Editing a nanobody against a DUF1844 domain-containing protein

The target, a DUF1844 domain-containing protein from Actinomycetota: MEPDEVRNGEAERAKLTAELLSELERELKQTPVAEHVRRMLASLSTLAVQRLGMGEADKELRDLGQAHLAIECFRVLSEALVAAGIDEEADAYREVLSQMQLAFVAELNRPDVSSEAVGQDTPESNSREQNASETEGGEAQP

The starting nanobody (VHH): QVQLVESGGGLVQAGGSLRLSCAASGSISGAVSTGWYRQAPGKQRELVAAIFSGGSTKYADSVKGRFTLSRDNAKNTVYLQMNSLKPEDTAVYYCNVAYYRSYWGQGTQVTVSS

Predicted complex (target, then binder):
């Protein structure tokens, strides 16, 4: 590669980076905070469904502690929008929340399953409270 | 760990009322769901009523209009008001609190005589 081609490549990358930064700045200035929160809600609902492990493709992602966290974050953020008077989609958020909560509790309370992975012996994890969570501290304190 | 203690069960005539209480040893305000299940002899445990952290409720169809779930977060207690009781409501009633794991009470017997 000739030295001029290397310099041209670096200058082209610097231009693209500057243009990207300018676009990101414009996006931040123009996007209301509520829209950022809506994007977080979409992400959280996706994560909750994945960590519930309900789809065949998601079985290996099943982690009820993580599902719990995503569902709780979704609830709090959606309630904050409603409390701020941004309630155009309040019924939709409540329905999504309700569906996620029902699925979560059904998975926790499945009779005779005990989520075979629960086992009586918690390996290195000392979560003796029925293998309540592979995730941190939420189990020890409500 | 959350300990749950049910009370308020007993024998009652059909058409009567009972109020079940479930006192929790820790805060229940962060739970995804709080409510009651029941198990009749030879049957699987079934949901009776639950209240979710977002405020939504679910009742079994067989108890709608007769049972009312309520919660007192300051006392860490959940209640089930059971009115117009029927013999079919005879079961052991279990309190349930669900976080990232589920906690159960020991159960309280409800018997409804005809």
């Amino acid at each position: 590669m000739e030295p001029d081609e290397v310099r041209n490549g670096e200058a082209e990358r610097a231009k693209l980076t500057a243009e990207l930064l300018s676009e990101l700045e414009r996006e931040l200035k123009q996007t209301p905070v509520a829209e950022h929160v809506r994007r977080m809600l979409a992400s959280l609902s996706t994560l909750a469904v994945q960590r519930l492990g309900m789809g065949e493709a998601d079985k290996e992602l099943r982690d009820l502690g993580q599902a719990h966290l995503a569902i709780e974050c979704f609830r709090v953020l959606s309630e904050a929008l409603v409390a701020a008077g941004i309630d155009e989609e309040a019924d939709a958020y409540r329905e999504v929340l309700s569906q996620m909560q029902l699925a979560f509790v059904a998975e926790l309370n499945r009779p005779d399953v005990s989520s075979e992975a629960v086992g009586q012996d918690t390996p290195e994890s000392n979560s003796r409270e029925q293998n309540a969570s592979e995730t941190e501290g939420g189990e020890a304190q409500p | 760990q959350v300990q749950l203690v049910e009370s308020g069960g007993g024998l009652v005539q059909a058409g009567g009322s009972l109020r079940l209480s479930c006192a929790a040893s820790g805060s229940i305000s962060g739970a995804v769901s709080t409510g009651w299940y029941r198990q009749a002899p030879g049957k699987q445990r079934e949901l009776v009523a639950a209240i979710f952290s977002g405020g939504s409720t679910k009742y079994a169809d067989s108890v709608k209009g007769r049972f009312t779930l309520s919660r007192d977060n300051a006392k860490n207690t959940v209640y089930l008001q059971m009115n117009s009781l029927k013999p079919e409501d005879t079961a052991v009633y279990y309190c349930n609190v669900a976080y990232y794991r589920s906690y159960w009470g020991q159960g309280t017997q409800v018997t409804v005589s005809s």

The site was largely helical. With each chain numbered sequentially, the binder's V32 in CDR1 rested on target Q101 and F104, while F52, S53 and K58 in CDR2 covered target R75, Q101 and L102. In CDR3, Y100 met target H68, and N96 and S102 joined framework residues Y37 and W104 around target N109. All structures and binding effects here were computed, not measured in a laboratory.

In round 1, G54Y in CDR2 ranked far lower than the start. Glycine had only grazed target R75, E79, L97 and Q101, and the tyrosine variant could not be placed reliably. There may have been too little room for a ring.

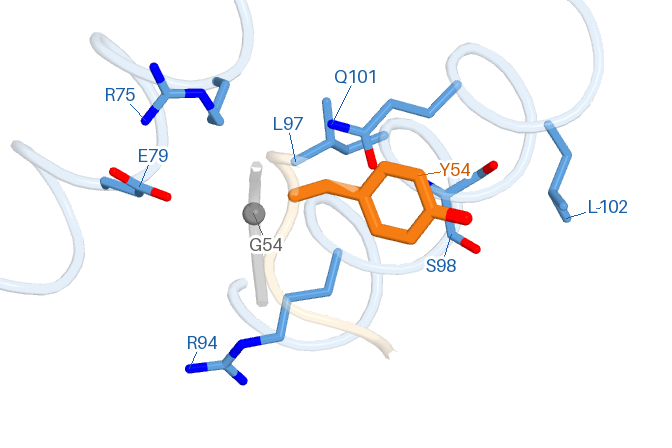
G54Y on the earlier pose near target R75, L97 and Q101, with the old side chain gray, the new orange and target residues blue. Throughout, dashed lines are the polar contacts of just the one model drawn; the text follows the consensus of the predictions, so the two can differ.

Round 2 tried Y99L in CDR3, and predicted affinity decreased sharply. The tyrosine had only brushed target H68, F104 and L108, yet leucine left no dependable pose. Such light contacts did not explain the loss.

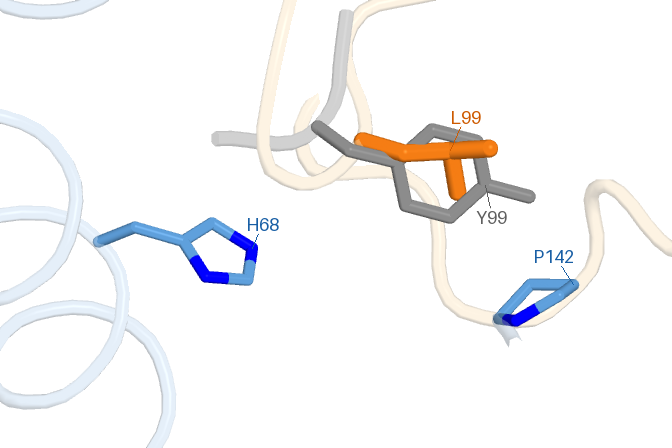
Y99L on the earlier pose, with target H68 and P142.

S53V, in round 3, was predicted to bind worse. Serine had hydrogen-bonded to target R75 and Q101. Valine still lay against R75 and bonded to Q101 through its backbone, but the missing hydroxyl probably cost it at this polar spot.

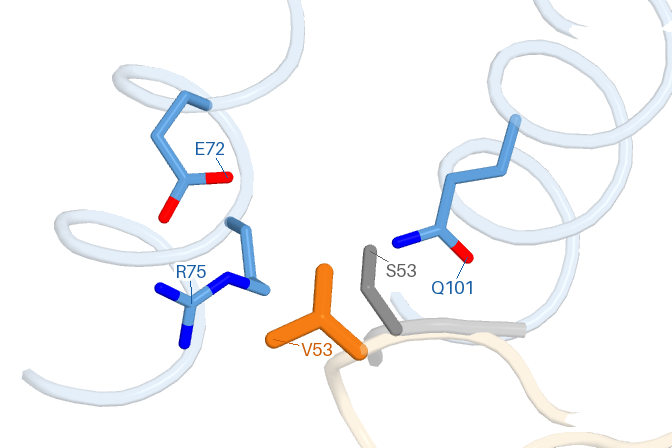
S53V beside target E72, R75 and Q101.

Round 4 paired G30S/S33Y in CDR1 and ranked much lower. Binder G30 had made no lasting contact, and S33 had skimmed target V105. The variant's placement was uncertain, and neither edit could be blamed alone.

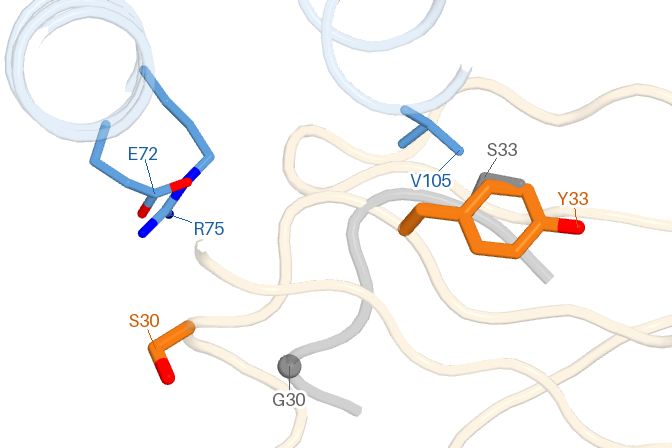
G30S/S33Y with target E72, R75 and V105.

With Y100K in round 5, predicted affinity increased, and the variant replaced the start as the running best. Lysine lay against target H68 as tyrosine had, in a shifted pose. Its charge or flexibility may have suited this acid-rich target, although no salt bridge appeared.

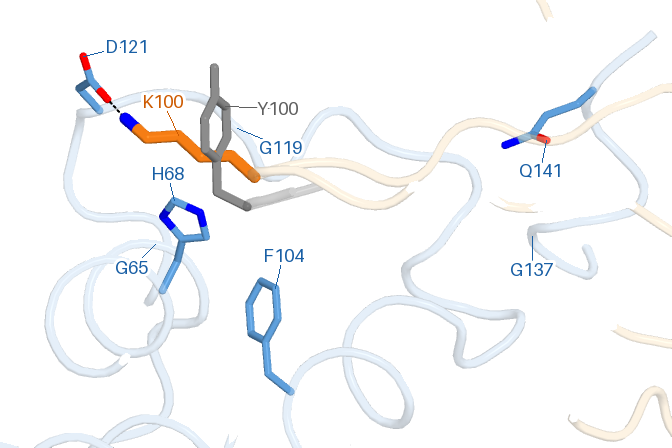
Y100K near target G65, H68 and F104.

Round 6 added F52V, which ranked higher and was carried forward. Valine kept phenylalanine's contacts with target Q101 and L102 and also reached S98. As the pose moved, binder Y37 settled against target N109, binder Q44 met target P111, and the binder's G54 backbone bonded to target S98. Binder S53 lost target R75, and binder S102 lost target L108. The smaller side chain plausibly let the whole nanobody seat better.

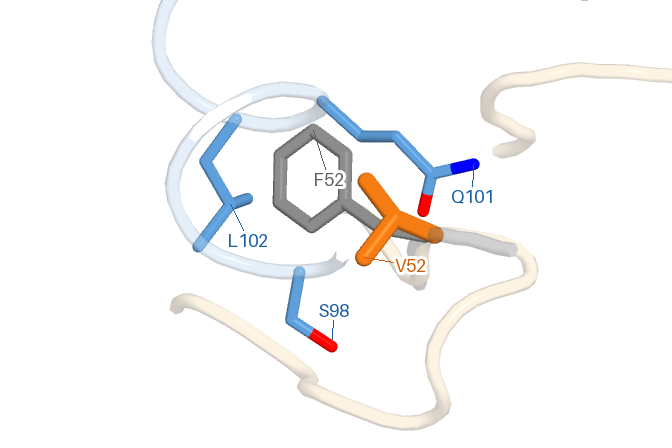
F52V with target S98, Q101 and L102, the old binder laid onto the new pose.

In round 7, S102F was predicted to bind far worse than the running best. Serine had hydrogen-bonded to target N109, whereas phenylalanine gave no trustworthy pose. Either the lost hydroxyl or the added bulk could have been responsible.

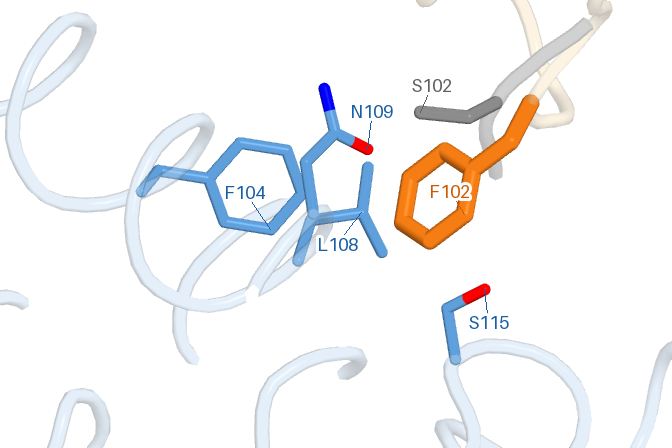
S102F on the earlier pose, near target F104, L108 and N109.

Round 8 brought Y99R and a large decrease in predicted affinity. In place of tyrosine's glancing contacts with the target helices, arginine lay against target D121 in a different pose. Since leucine had also fared badly, the tyrosine may have helped shape CDR3.

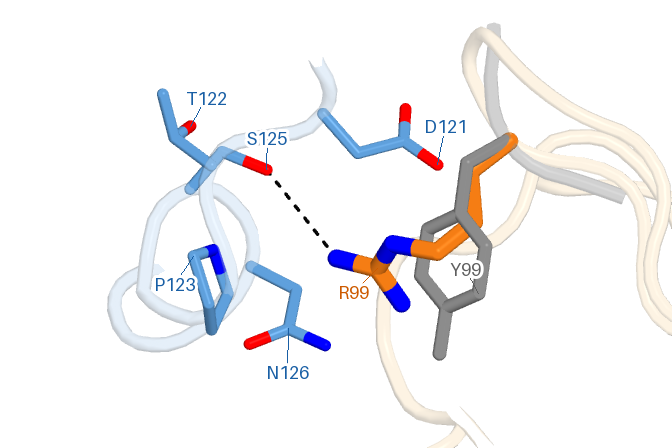
Y99R near target D121, T122 and P123, the old binder laid onto the new pose.

S53Y ranked far lower in round 9. Tyrosine reached target R75 and kept the backbone bond to target Q101, but lost serine's side-chain bond to it. The contacts gained by binder Y37, Q44 and G54 in round 6 also disappeared. Together with S53V, this suggested a need for a small polar side chain.

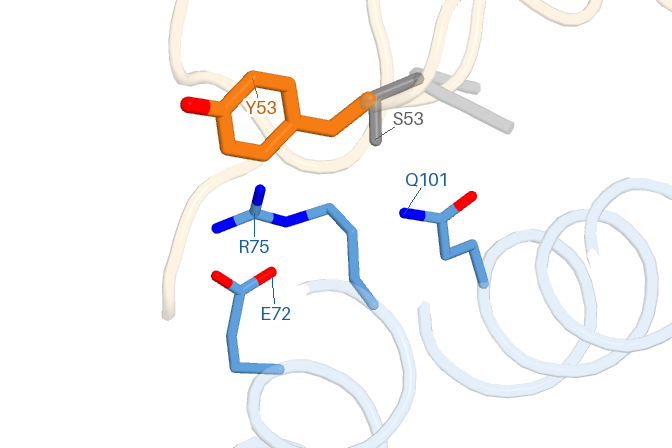
S53Y beside target E72, R75 and Q101.

Round 10 tested V32Y, which was predicted to bind much worse. Valine had rested on target Q101; tyrosine spread across target H68, I71, E72, Q101, F104 and V105 and hydrogen-bonded to E72. However, binder V52 came off target S98 and Q101, and binder S53 lost its backbone bond to Q101. The ring seemed to gain its contacts at CDR2's expense.

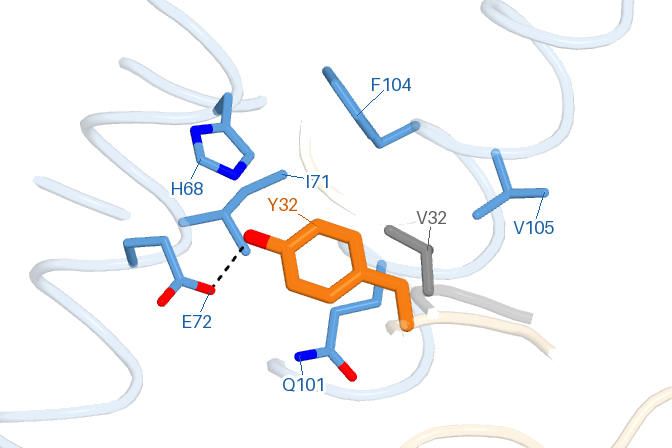
V32Y among target H68, I71, E72, Q101, F104 and V105.

In round 11, G54T/S56G in CDR2 increased predicted affinity and joined the running best. Binder G54 had made backbone bonds to target S98 and Q101; threonine hydrogen-bonded to S98 and leaned on target R94 and L97. Binder position 56 gave up its bonds to S98 and only grazed it. Threonine's compact mix of hydroxyl and methyl may have fitted where tyrosine had not, or glycine may have eased the loop's turn, but neither edit was isolated.

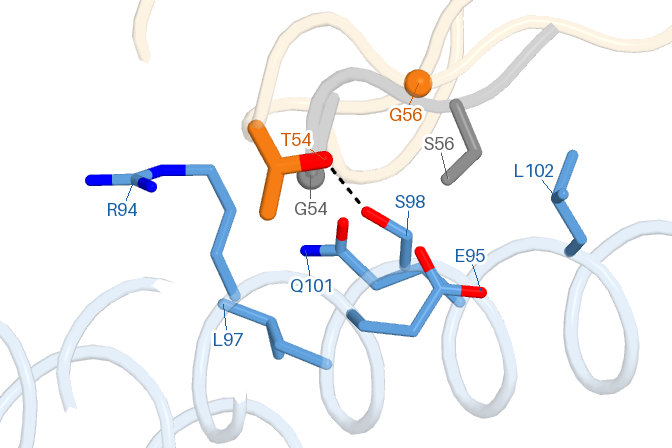
G54T/S56G with target R94, L97 and S98.

S102Y, in round 12, ranked much lower. Tyrosine traded serine's bond to target N109 for contacts with target L64, F104 and L108 and a bond to the G65 backbone. Binder Y37 also lost its hold on N109. Both aromatic replacements had now fared badly, perhaps by disrupting the network around that asparagine.

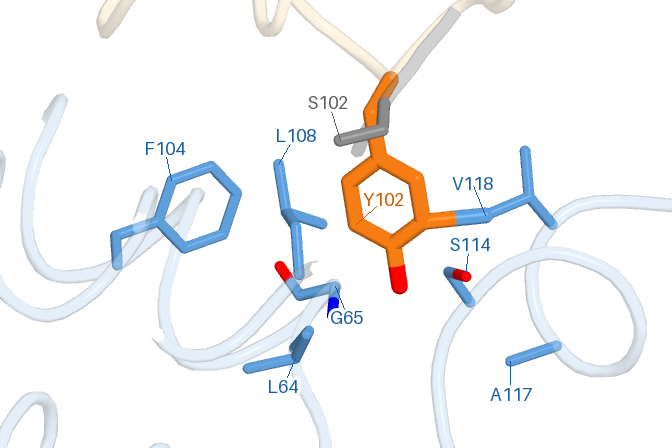
S102Y near target L64, G65, F104 and L108, the old binder laid onto the new pose.

Round 13 made K100L, and predicted affinity decreased steeply. Lysine had lain against target H68, while the leucine variant found no reliable placement. A purely hydrophobic side chain apparently did not suffice here.

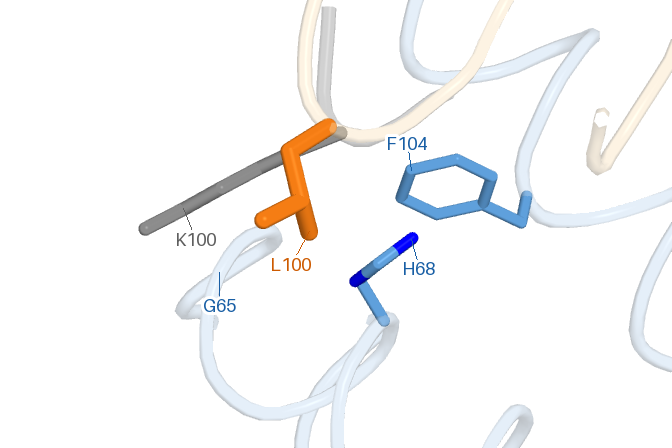
K100L on the earlier pose, with target G65, H68 and F104.

In round 14, V52F/T54G restored two starting residues and was predicted to bind worse. Both positions lost target S98, and glycine could not match threonine's packing against target R94 and L97. Binder Y37 and R45 also lost contacts with target N109. This supported the valine and threonine as a pair without separating their contributions.

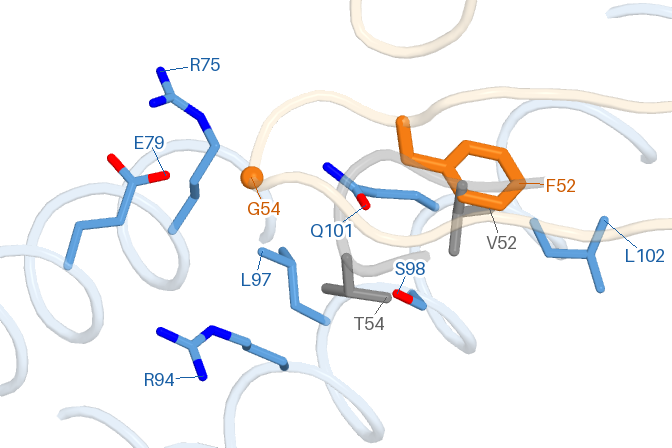
V52F/T54G with target R94, L97, S98, Q101 and L102.

N96D ranked far lower in round 15. Asparagine had hydrogen-bonded to target N109, and aspartate left the pose unresolved. The two are nearly the same size, so the likely cause was the lost hydrogen-bond donor or the new negative charge.

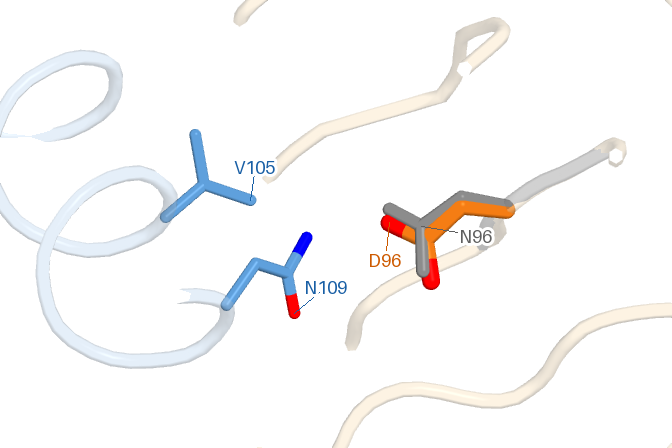
N96D on the earlier pose, beside target V105 and N109.

Round 16 tried V32I, which left predicted affinity about unchanged and was not kept. Isoleucine touched target Q101 and F104 just as valine did, suggesting room for an extra carbon but no reward for it.

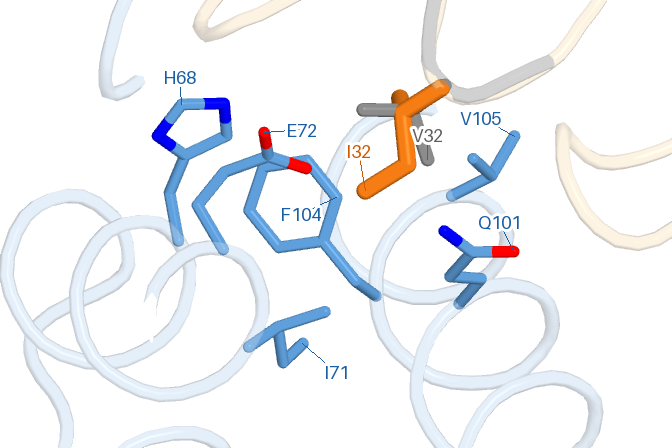
V32I near target Q101 and F104, the old binder laid onto the new pose.

V32L/T57M, in round 17, ranked about level with the running best, which stayed in place. Leucine kept valine's contacts with target Q101 and F104. In CDR2, methionine merely brushed target L102, as threonine had.

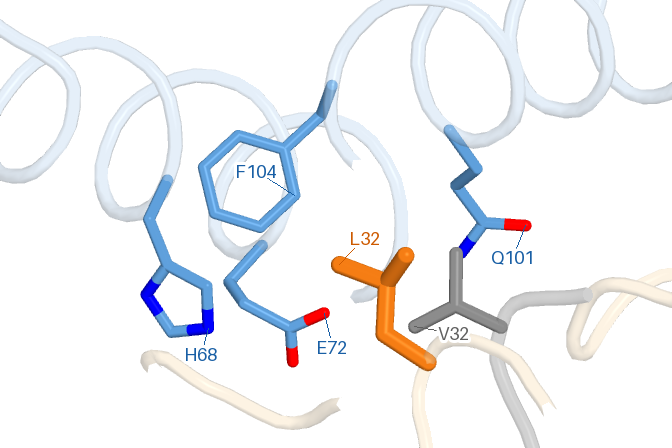
V32L with target H68, E72, Q101 and F104.

Round 18 combined S33N/K100E and was predicted to bind worse. The pose shifted, but binder position 33 still met target V105 and position 100 still met target H68, so the contacts offered no explanation. Charge reversal may have hurt, though its effect could not be separated from that of S33N.

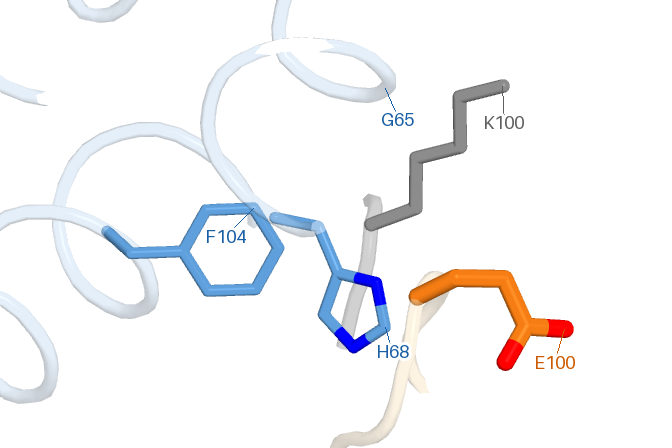
K100E with target G65, H68 and F104.

The overall best was the round 11 design, carrying F52V/G54T/S56G/Y100K. It ranked far higher than the start, and its interface was confidently predicted.

Its sequence: QVQLVESGGGLVQAGGSLRLSCAASGSISGAVSTGWYRQAPGKQRELVAAIVSTGGTKYADSVKGRFTLSRDNAKNTVYLQMNSLKPEDTAVYYCNVAYKRSYWGQGTQVTVSS

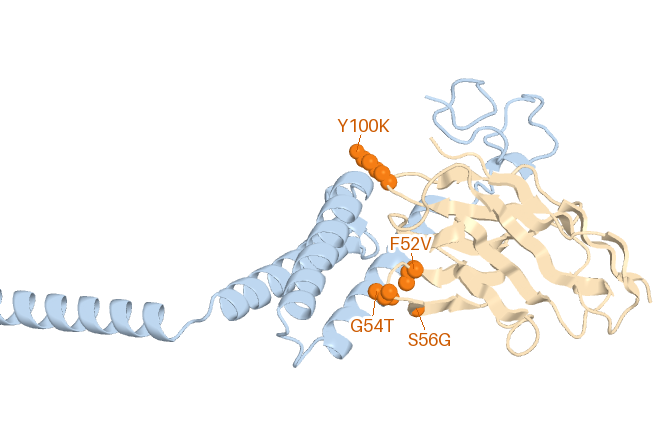
The whole final complex, with the target pale blue, the binder pale orange and side chains that differ from the start as orange spheres.

The predictions favored a binder that held two parts of this target together. Along target R94 to L102, they favored a compact CDR2: valine at 52 for packing, serine at 53 to bond with target Q101, and threonine at 54 paired with glycine at 56, with K58 against target L102. Around target N109, they favored hydrogen bonds from the binder's neutral N96 and small S102, supported by framework Y37, R45 and W104, with Q44 on nearby target P111.

Elsewhere on the binder, the predictions favored a modest aliphatic side chain at 32 against target Q101 and F104, tyrosine at 99, and lysine at 100 beside target H68. They argued against aromatic rings at 32, 52, 53, 54 and 102, aspartate at 96 and leucine at 100. Extra local contacts did not improve predicted binding when they came with a weaker hold on target Q101 or N109.